Client: A lone cysteine sits in a helix just past a glycine-rich loop, at the binding site on my target, a response regulatory domain-containing protein from Sphingobacteriaceae.

The target sequence: MQKISILAVGTNEKIMATILRLINQNPQWQGDIALSSETARALLLSANYNLILLGSGSDESKIRLILKDLGQNIPVVLHYGGGSGLLLCEINEALKPSSI

My starting minibinder, 63 residues long: SKEKLKLARKIAKTFPEMFEDFYHMVTVRNGDEDLTKEEVLEKYGDELLKDFKFYKKYEKENN

The two are predicted to dock like this:
Amino acid sequence: MQKISILAVGTNEKIMATILRLINQNPQWQGDIALSSETARALLLSANYNLILLGSGSDESKIRLILKDLGQNIPVVLHYGGGSGLLLCEINEALKPSSI
Amino acid sequence: SKEKLKLARKIAKTFPEMFEDFYHMVTVRNGDEDLTKEEVLEKYGDELLKDFKFYKKYEKENN
């Protein structure tokens, strides 16, 4: 089974390290972190992601512009509150298919 | 309320890793890194209770 690849973007190293650990604890998920929009662009050019998670300090409009420039249609999830419980649920919900 | 704070303390004691992540993420995000764990329970107890509900939902769906 191919793992679901998640790119998490934010500026706080301690929070982003926690987010990465939590993502990687799920055996179906694989995470990368980017501490800047420039790093996020580089990772988006070099790898394929199923989800982008935006945390504290991230620039949502710049990330969405980067996705547009790269022609990538990846869901974007905002994680600005709570702890591990909210985080994991936000990711899980974003990965569910839309109901018809 | 005192009942919600008592529950928040019990959750923090019973699920210490989840609470540590909550404490870290909330205090850094809100500029409250100088708060003690008890002060976080007092100020952010309702958020912890919500986070715990999500944590249990995630556990159920992934186990």
């Amino acid at each position: 089974m191919q793992k679901i690849s998640i790119l998490a973007v934010g500026t706080n190293e301690k929070i982003m390290a926690t987010i990465l650990r939590l993502i990687n604890q799920n055996p179906q998920w694989q995470g990368d972190i980017a501490l800047s929009s420039e790093t996020a662009r580089a990772l988006l050019l070099s790898a394929n992601y199923n989800l982008i998670l935006l945390g504290s300090g991230s620039d949502e409009s710049k990330i969405r512009l980067i996705l547009k420039d790269l022609g990538q249609n990846i869901p974007v999830v905002l994680h600005y509150g709570g702890g591990s419980g909210l985080l994991l649920c936000e990711i899980n919900e974003a990965l569910k298919p839309s109901s018809i | 309320s005192k009942e919600k704070l008592k529950l928040a303390r019990k959750i923090a004691k019973t699920f210490p890793e989840m609470f540590e992540d909550f404490y870290h993420m909330v205090t850094v995000r809100n500029g409250d890194e100088d708060l003690t764990k008890e002060e976080v329970l007092e100020k952010y107890g309702d958020e912890l209770l919500k986070d715990f509900k999500f944590y249990k939902k995630y556990e159920k769906e992934n186990n």

Consultant: Every structure and binding effect here is computed, and none is measured. Changes are always to the binder, and each candidate is compared with the current lead, initially your starting design.

Client: Does Y55→W weaken the interaction with the target?

Consultant: No, it is predicted to tighten. In binder helix 3, Y55 rests on the target's G85. The larger indole also reaches L88 and hydrogen-bonds to S84, which may explain the gain. This becomes the current lead.

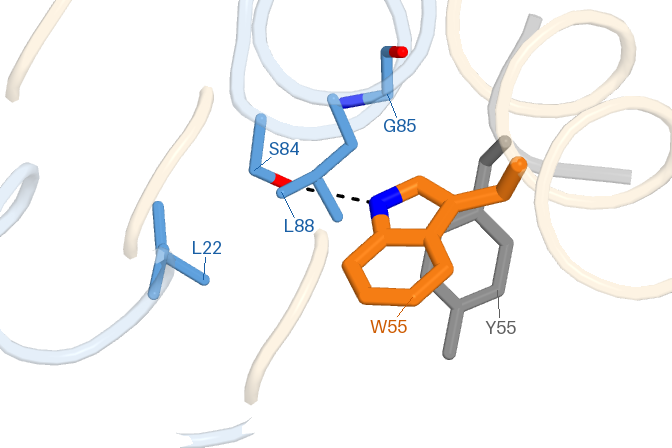
Y55→W near S84, G85 and L88, with the old side chain gray, the new one orange and target residues blue. Each close-up shows one of several predicted models, with close polar atoms joined by dashes; the text follows the consensus of the predictions, so the two can differ.

Client: What's the likely effect of M18→F with H24→F?

Consultant: A predicted gain, and both carry forward. In helix 2, H24 only grazes the target's K14, I15 and T18, whereas the greasier phenylalanine settles against them. Binder position 18 stays peripheral, and W55 loses its S84 contacts. Better packing at 24 is plausible, but neither change is isolated.

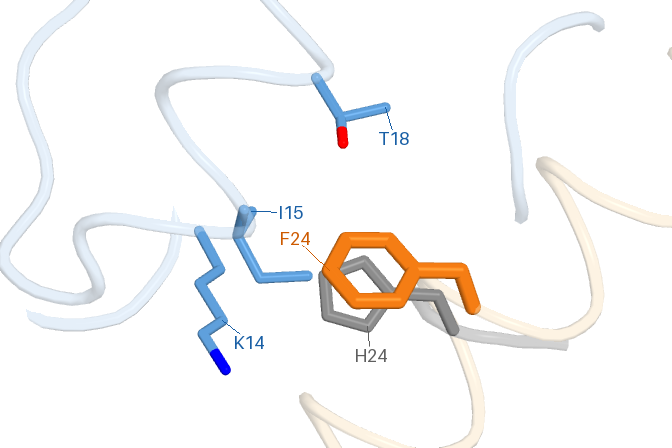
H24→F beside target K14, I15 and T18.

Client: What affinity change is expected for M25→H?

Consultant: A large predicted decrease. M25 lies against the target's I15, T18, H79 and G83. Histidine hydrogen-bonds to H79 but leaves I15 and T18, and the binder's F24 loses packing too. A flexible, nonpolar chain seems to fit better.

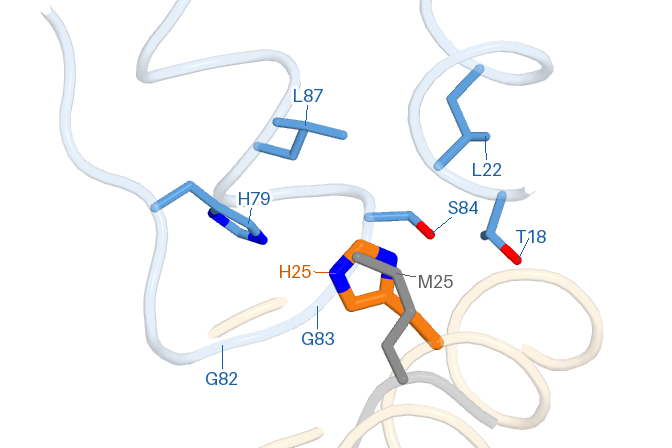
M25→H among target T18, H79 and G83.

Client: Does combining D32→E, V40→L and F54→A weaken binding?

Consultant: No, the modelled interaction tightens, and all three join the current lead. Positions 32 and 40 make no lasting target contact. Alanine at 54 keeps the target's L86 and C89 but releases G85, while the binder's F22 and V26 reach G82 and its R29 bonds to H79. Less bulk may allow closer seating, though the credit cannot be divided.

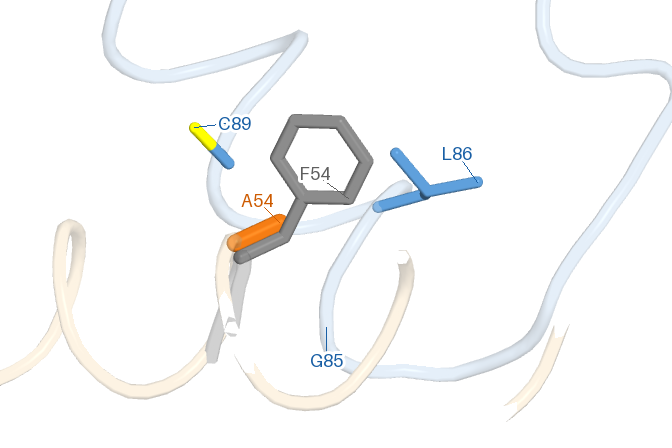
F54→A facing target G85, L86 and C89.

Client: What's the likely effect of E61→D with N62→K?

Consultant: No real change is predicted, so the current lead stays. Both of these helix 3 positions lose hydrogen bonds to the target's N92, while the shorter acid keeps the salt bridge to K96. Those bonds appear dispensable.

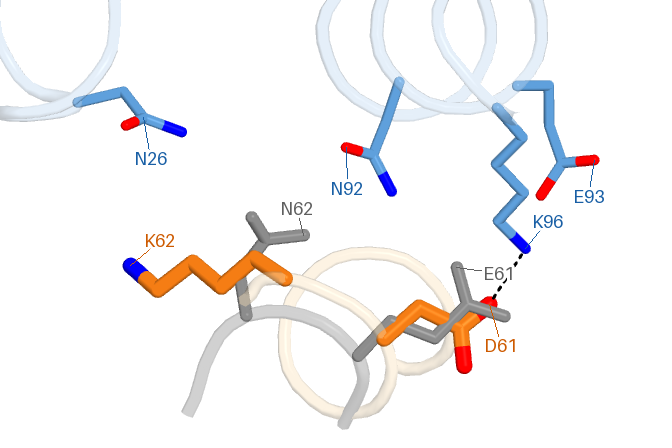
E61→D and N62→K near target N26, N92, E93 and K96.

Client: What affinity change is expected for A54→K?

Consultant: A large computed decrease. Lysine adds contact with the target's G85 alongside L86 and C89, but the binder's F22 loses G82, and its R29 loses hydrogen bonds to H79 and G82. A long, charged chain here probably disturbs the fit against the loop.

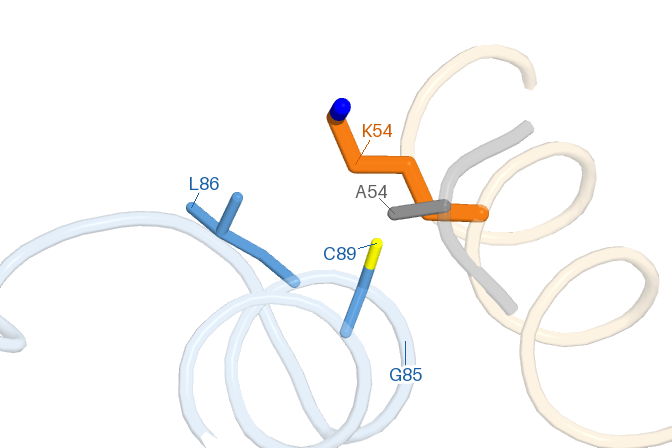
A54→K against target G85, L86 and C89.

Client: Do D21→N, V26→T and E33→Q together weaken the interaction?

Consultant: No, it is essentially unaffected in the prediction, and none is kept. Asparagine trades a salt bridge with the target's R21 for a hydrogen bond and touches S84. Threonine only brushes G82, where valine packs, and binder loop position 33 stays uninvolved. The charge at 21 seems optional.

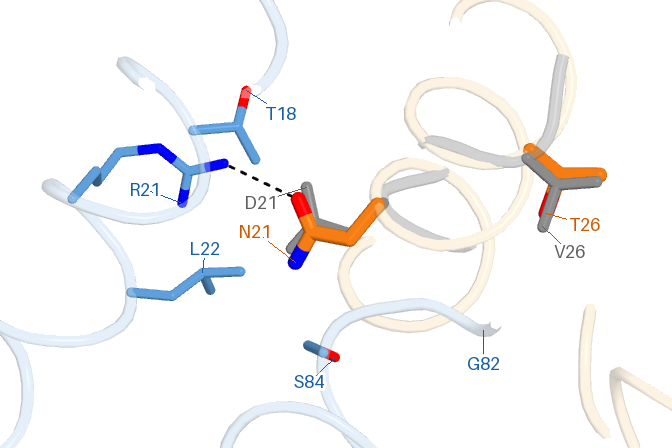
D21→N and V26→T near target R21, G82 and S84.

Client: What's the likely effect of D51→N, Y58→R and E61→L?

Consultant: A large predicted loss, with no reliable binding arrangement to inspect. In the current lead, D51 hydrogen-bonds to the target backbone at G83, G85 and L86, Y58 lies on W29, L88, C89 and N92, and E61 pairs with K96. Any of these helix 3 changes could be responsible.

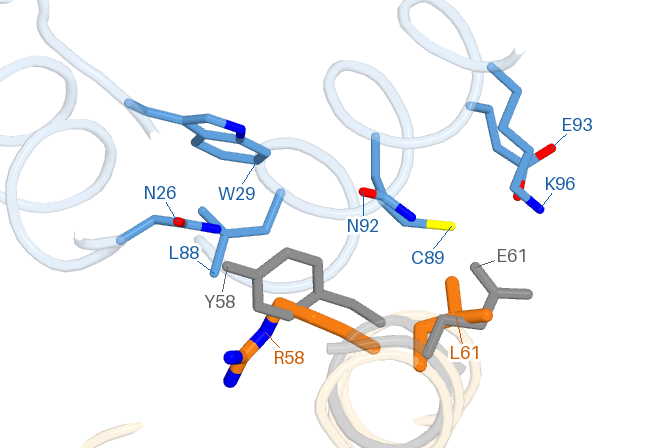
Y58→R and E61→L, laid onto the earlier design's pose, near target W29, L88, N92 and K96.

Client: What affinity change is expected for E42→I with W55→Y?

Consultant: None to speak of in the prediction, so the current lead stands. Position 42 has no stable target contact, and either ring at 55 rests on the target's G85. Tryptophan's earlier advantage may depend on its surroundings.

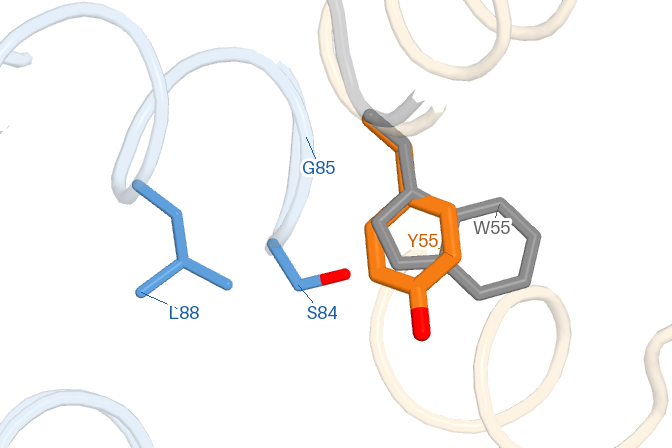
W55→Y near target S84, G85 and L88.

Client: Does M25→Q with R29→H weaken the interaction?

Consultant: Yes, it is predicted to weaken. Glutamine gives up the target's H79 but gains I15 and a hydrogen bond to S84. Histidine still lies along Y80 and G81, without arginine's hydrogen bonds to H79 and the G82 backbone. Shorter reach at 29 or polarity at 25 could explain it.

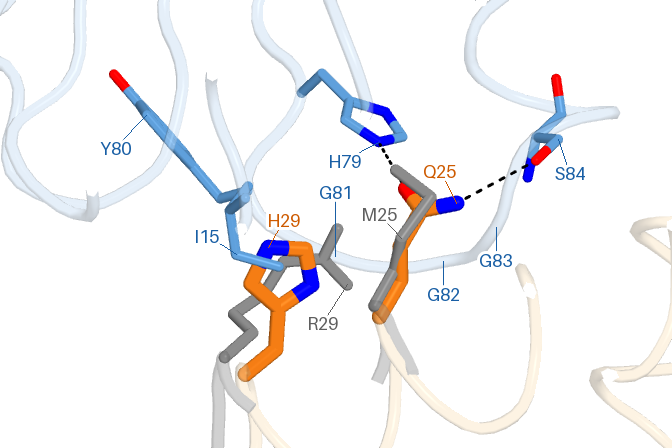
M25→Q and R29→H near target H79, Y80, G82 and S84.

Client: What's the likely effect of F22→I with R29→K?

Consultant: A large computed loss. Isoleucine leaves the target's G82 and just skims G83 and S84. Lysine keeps the hydrogen bonds to H79 and G82, but exchanges packing along Y80 and G81 for I15. Both changes remove flat groups, which may suit this loop.

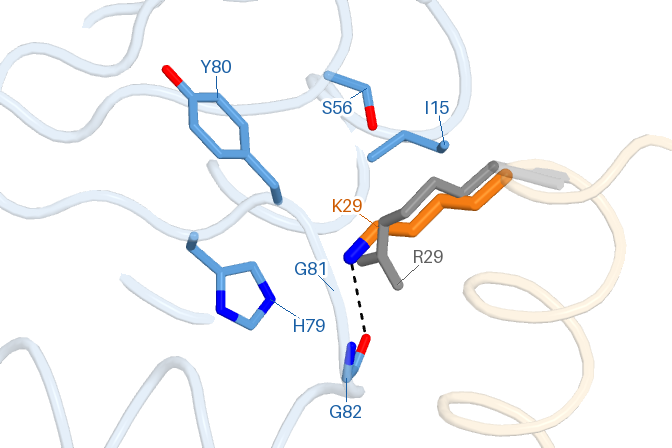
R29→K near target I15, H79, Y80, G81 and G82.

Client: What affinity change is expected for Y58→S?

Consultant: A large predicted decrease. Tyrosine hydrogen-bonds to the target's N26 and covers W29, L88, C89 and N92. Serine retains L88 and bonds to the C89 backbone, but is probably too small to cover this largely nonpolar patch.

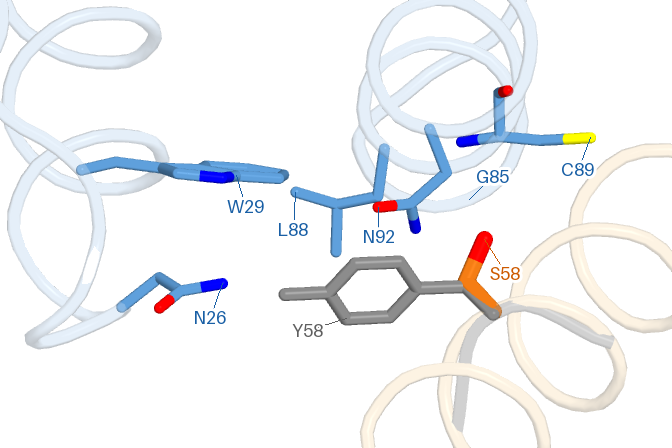
Y58→S near target N26, W29, L88, C89 and N92.

Client: Does F22→A weaken the interaction?

Consultant: Yes, greatly, according to the prediction. Alanine leaves the target's G82 and scarcely reaches S84, and the binder's V26 loses G82 too. Glycine leaves its backbone exposed for a ring to lie on, which could explain why neither alanine nor isoleucine holds this contact.

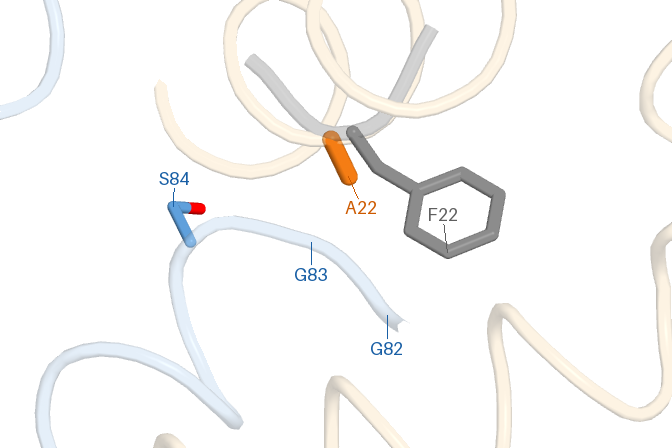
F22→A beside target G82, G83 and S84.

Client: What's the likely effect of F24→Y?

Consultant: No real change in modelled binding, so F24 stays. Both rings lie against the target's K14 and T18, and the hydroxyl apparently adds little.

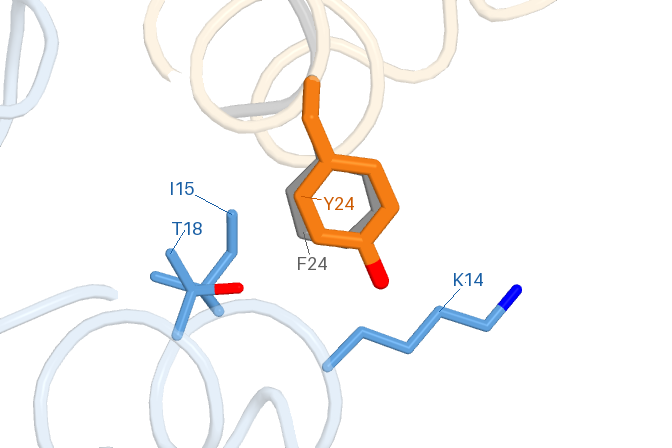
F24→Y beside target K14, I15 and T18.

Client: What affinity change is expected for A8→L, T14→N and A54→F?

Consultant: A predicted decrease. Positions 8 and 14, in binder helix 1, have no persistent target contact. Phenylalanine at 54 regains the target's G85, while the binder's V26 loses G82. That fits crowding at 54, though the other changes may contribute.

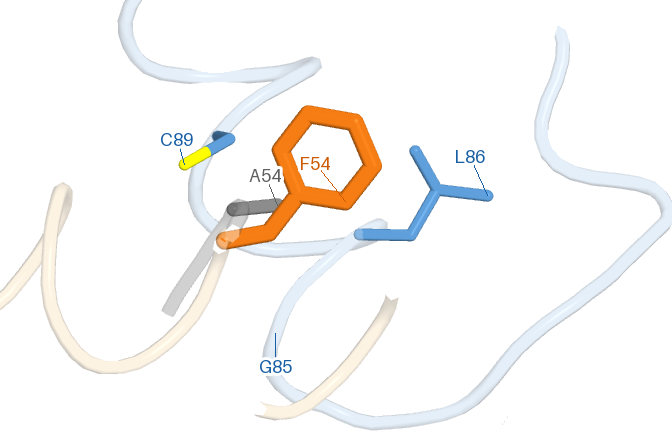
A54→F against target G85, L86 and C89.

Client: Do V28→A, R29→V and A54→E weaken the interaction?

Consultant: Yes, the computed interaction weakens. Position 28 still touches the target's I15, but valine at 29 loses arginine's hydrogen bonds and its packing along the loop. Glutamate at 54 adds G85 contact, and the binder's F22 loses G82. Lost reach and added bulk are both plausible causes.

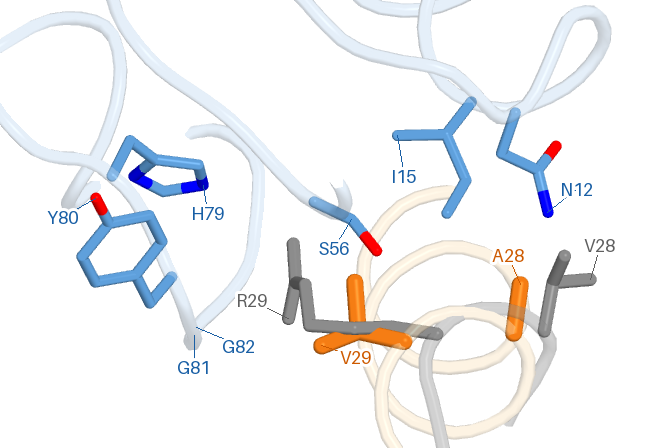
R29→V and V28→A near target I15, H79, Y80 and G82.

Client: What's the likely effect of R29→L with D51→Q?

Consultant: A large predicted loss, and no dependable pose emerges. Leucine's side chain cannot make arginine's hydrogen bonds, and glutamine is longer than aspartate and uncharged. Both positions normally grip the target's glycine-rich stretch, but their effects cannot be separated.

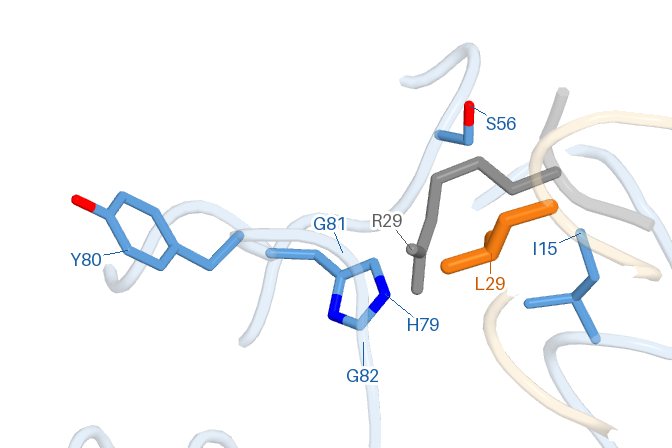
R29→L near target H79, Y80, G81 and G82.

Client: Which design comes out best, and what does this target want?

Consultant: The best carries M18→F, H24→F, D32→E, V40→L, F54→A and Y55→W. It is predicted to bind far better than the start, with a confidently modelled interface.

Its sequence: SKEKLKLARKIAKTFPEFFEDFYFMVTVRNGEEDLTKEELLEKYGDELLKDFKAWKKYEKENN

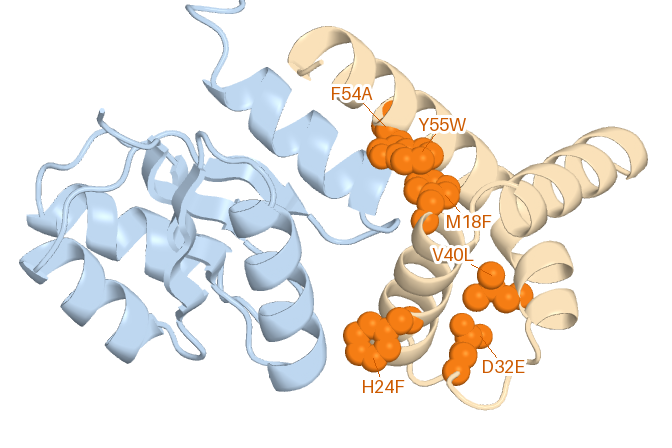
The final complex, with the target pale blue, the binder pale orange and side chains that differ from the start as orange spheres.

Consultant: The predictions favor a close fit around the target's glycine-rich loop and the helix after it. The clearest preferences are binder F22 on target G82, M25 against T18, H79 and G83, Y58 over W29, L88 and C89, and a small A54 facing L86 and C89.

They also favor keeping R29 and D51, which hydrogen-bond to the target backbone, although neither is changed alone. Phenylalanine or tyrosine suits binder position 24, and tryptophan or tyrosine suits 55. The charge at 21 and the hydrogen bonds from 61 and 62 look negotiable. The predictions argue against shrinking the rings at 22 and 58, putting polar side chains at 25, or adding bulk at 54.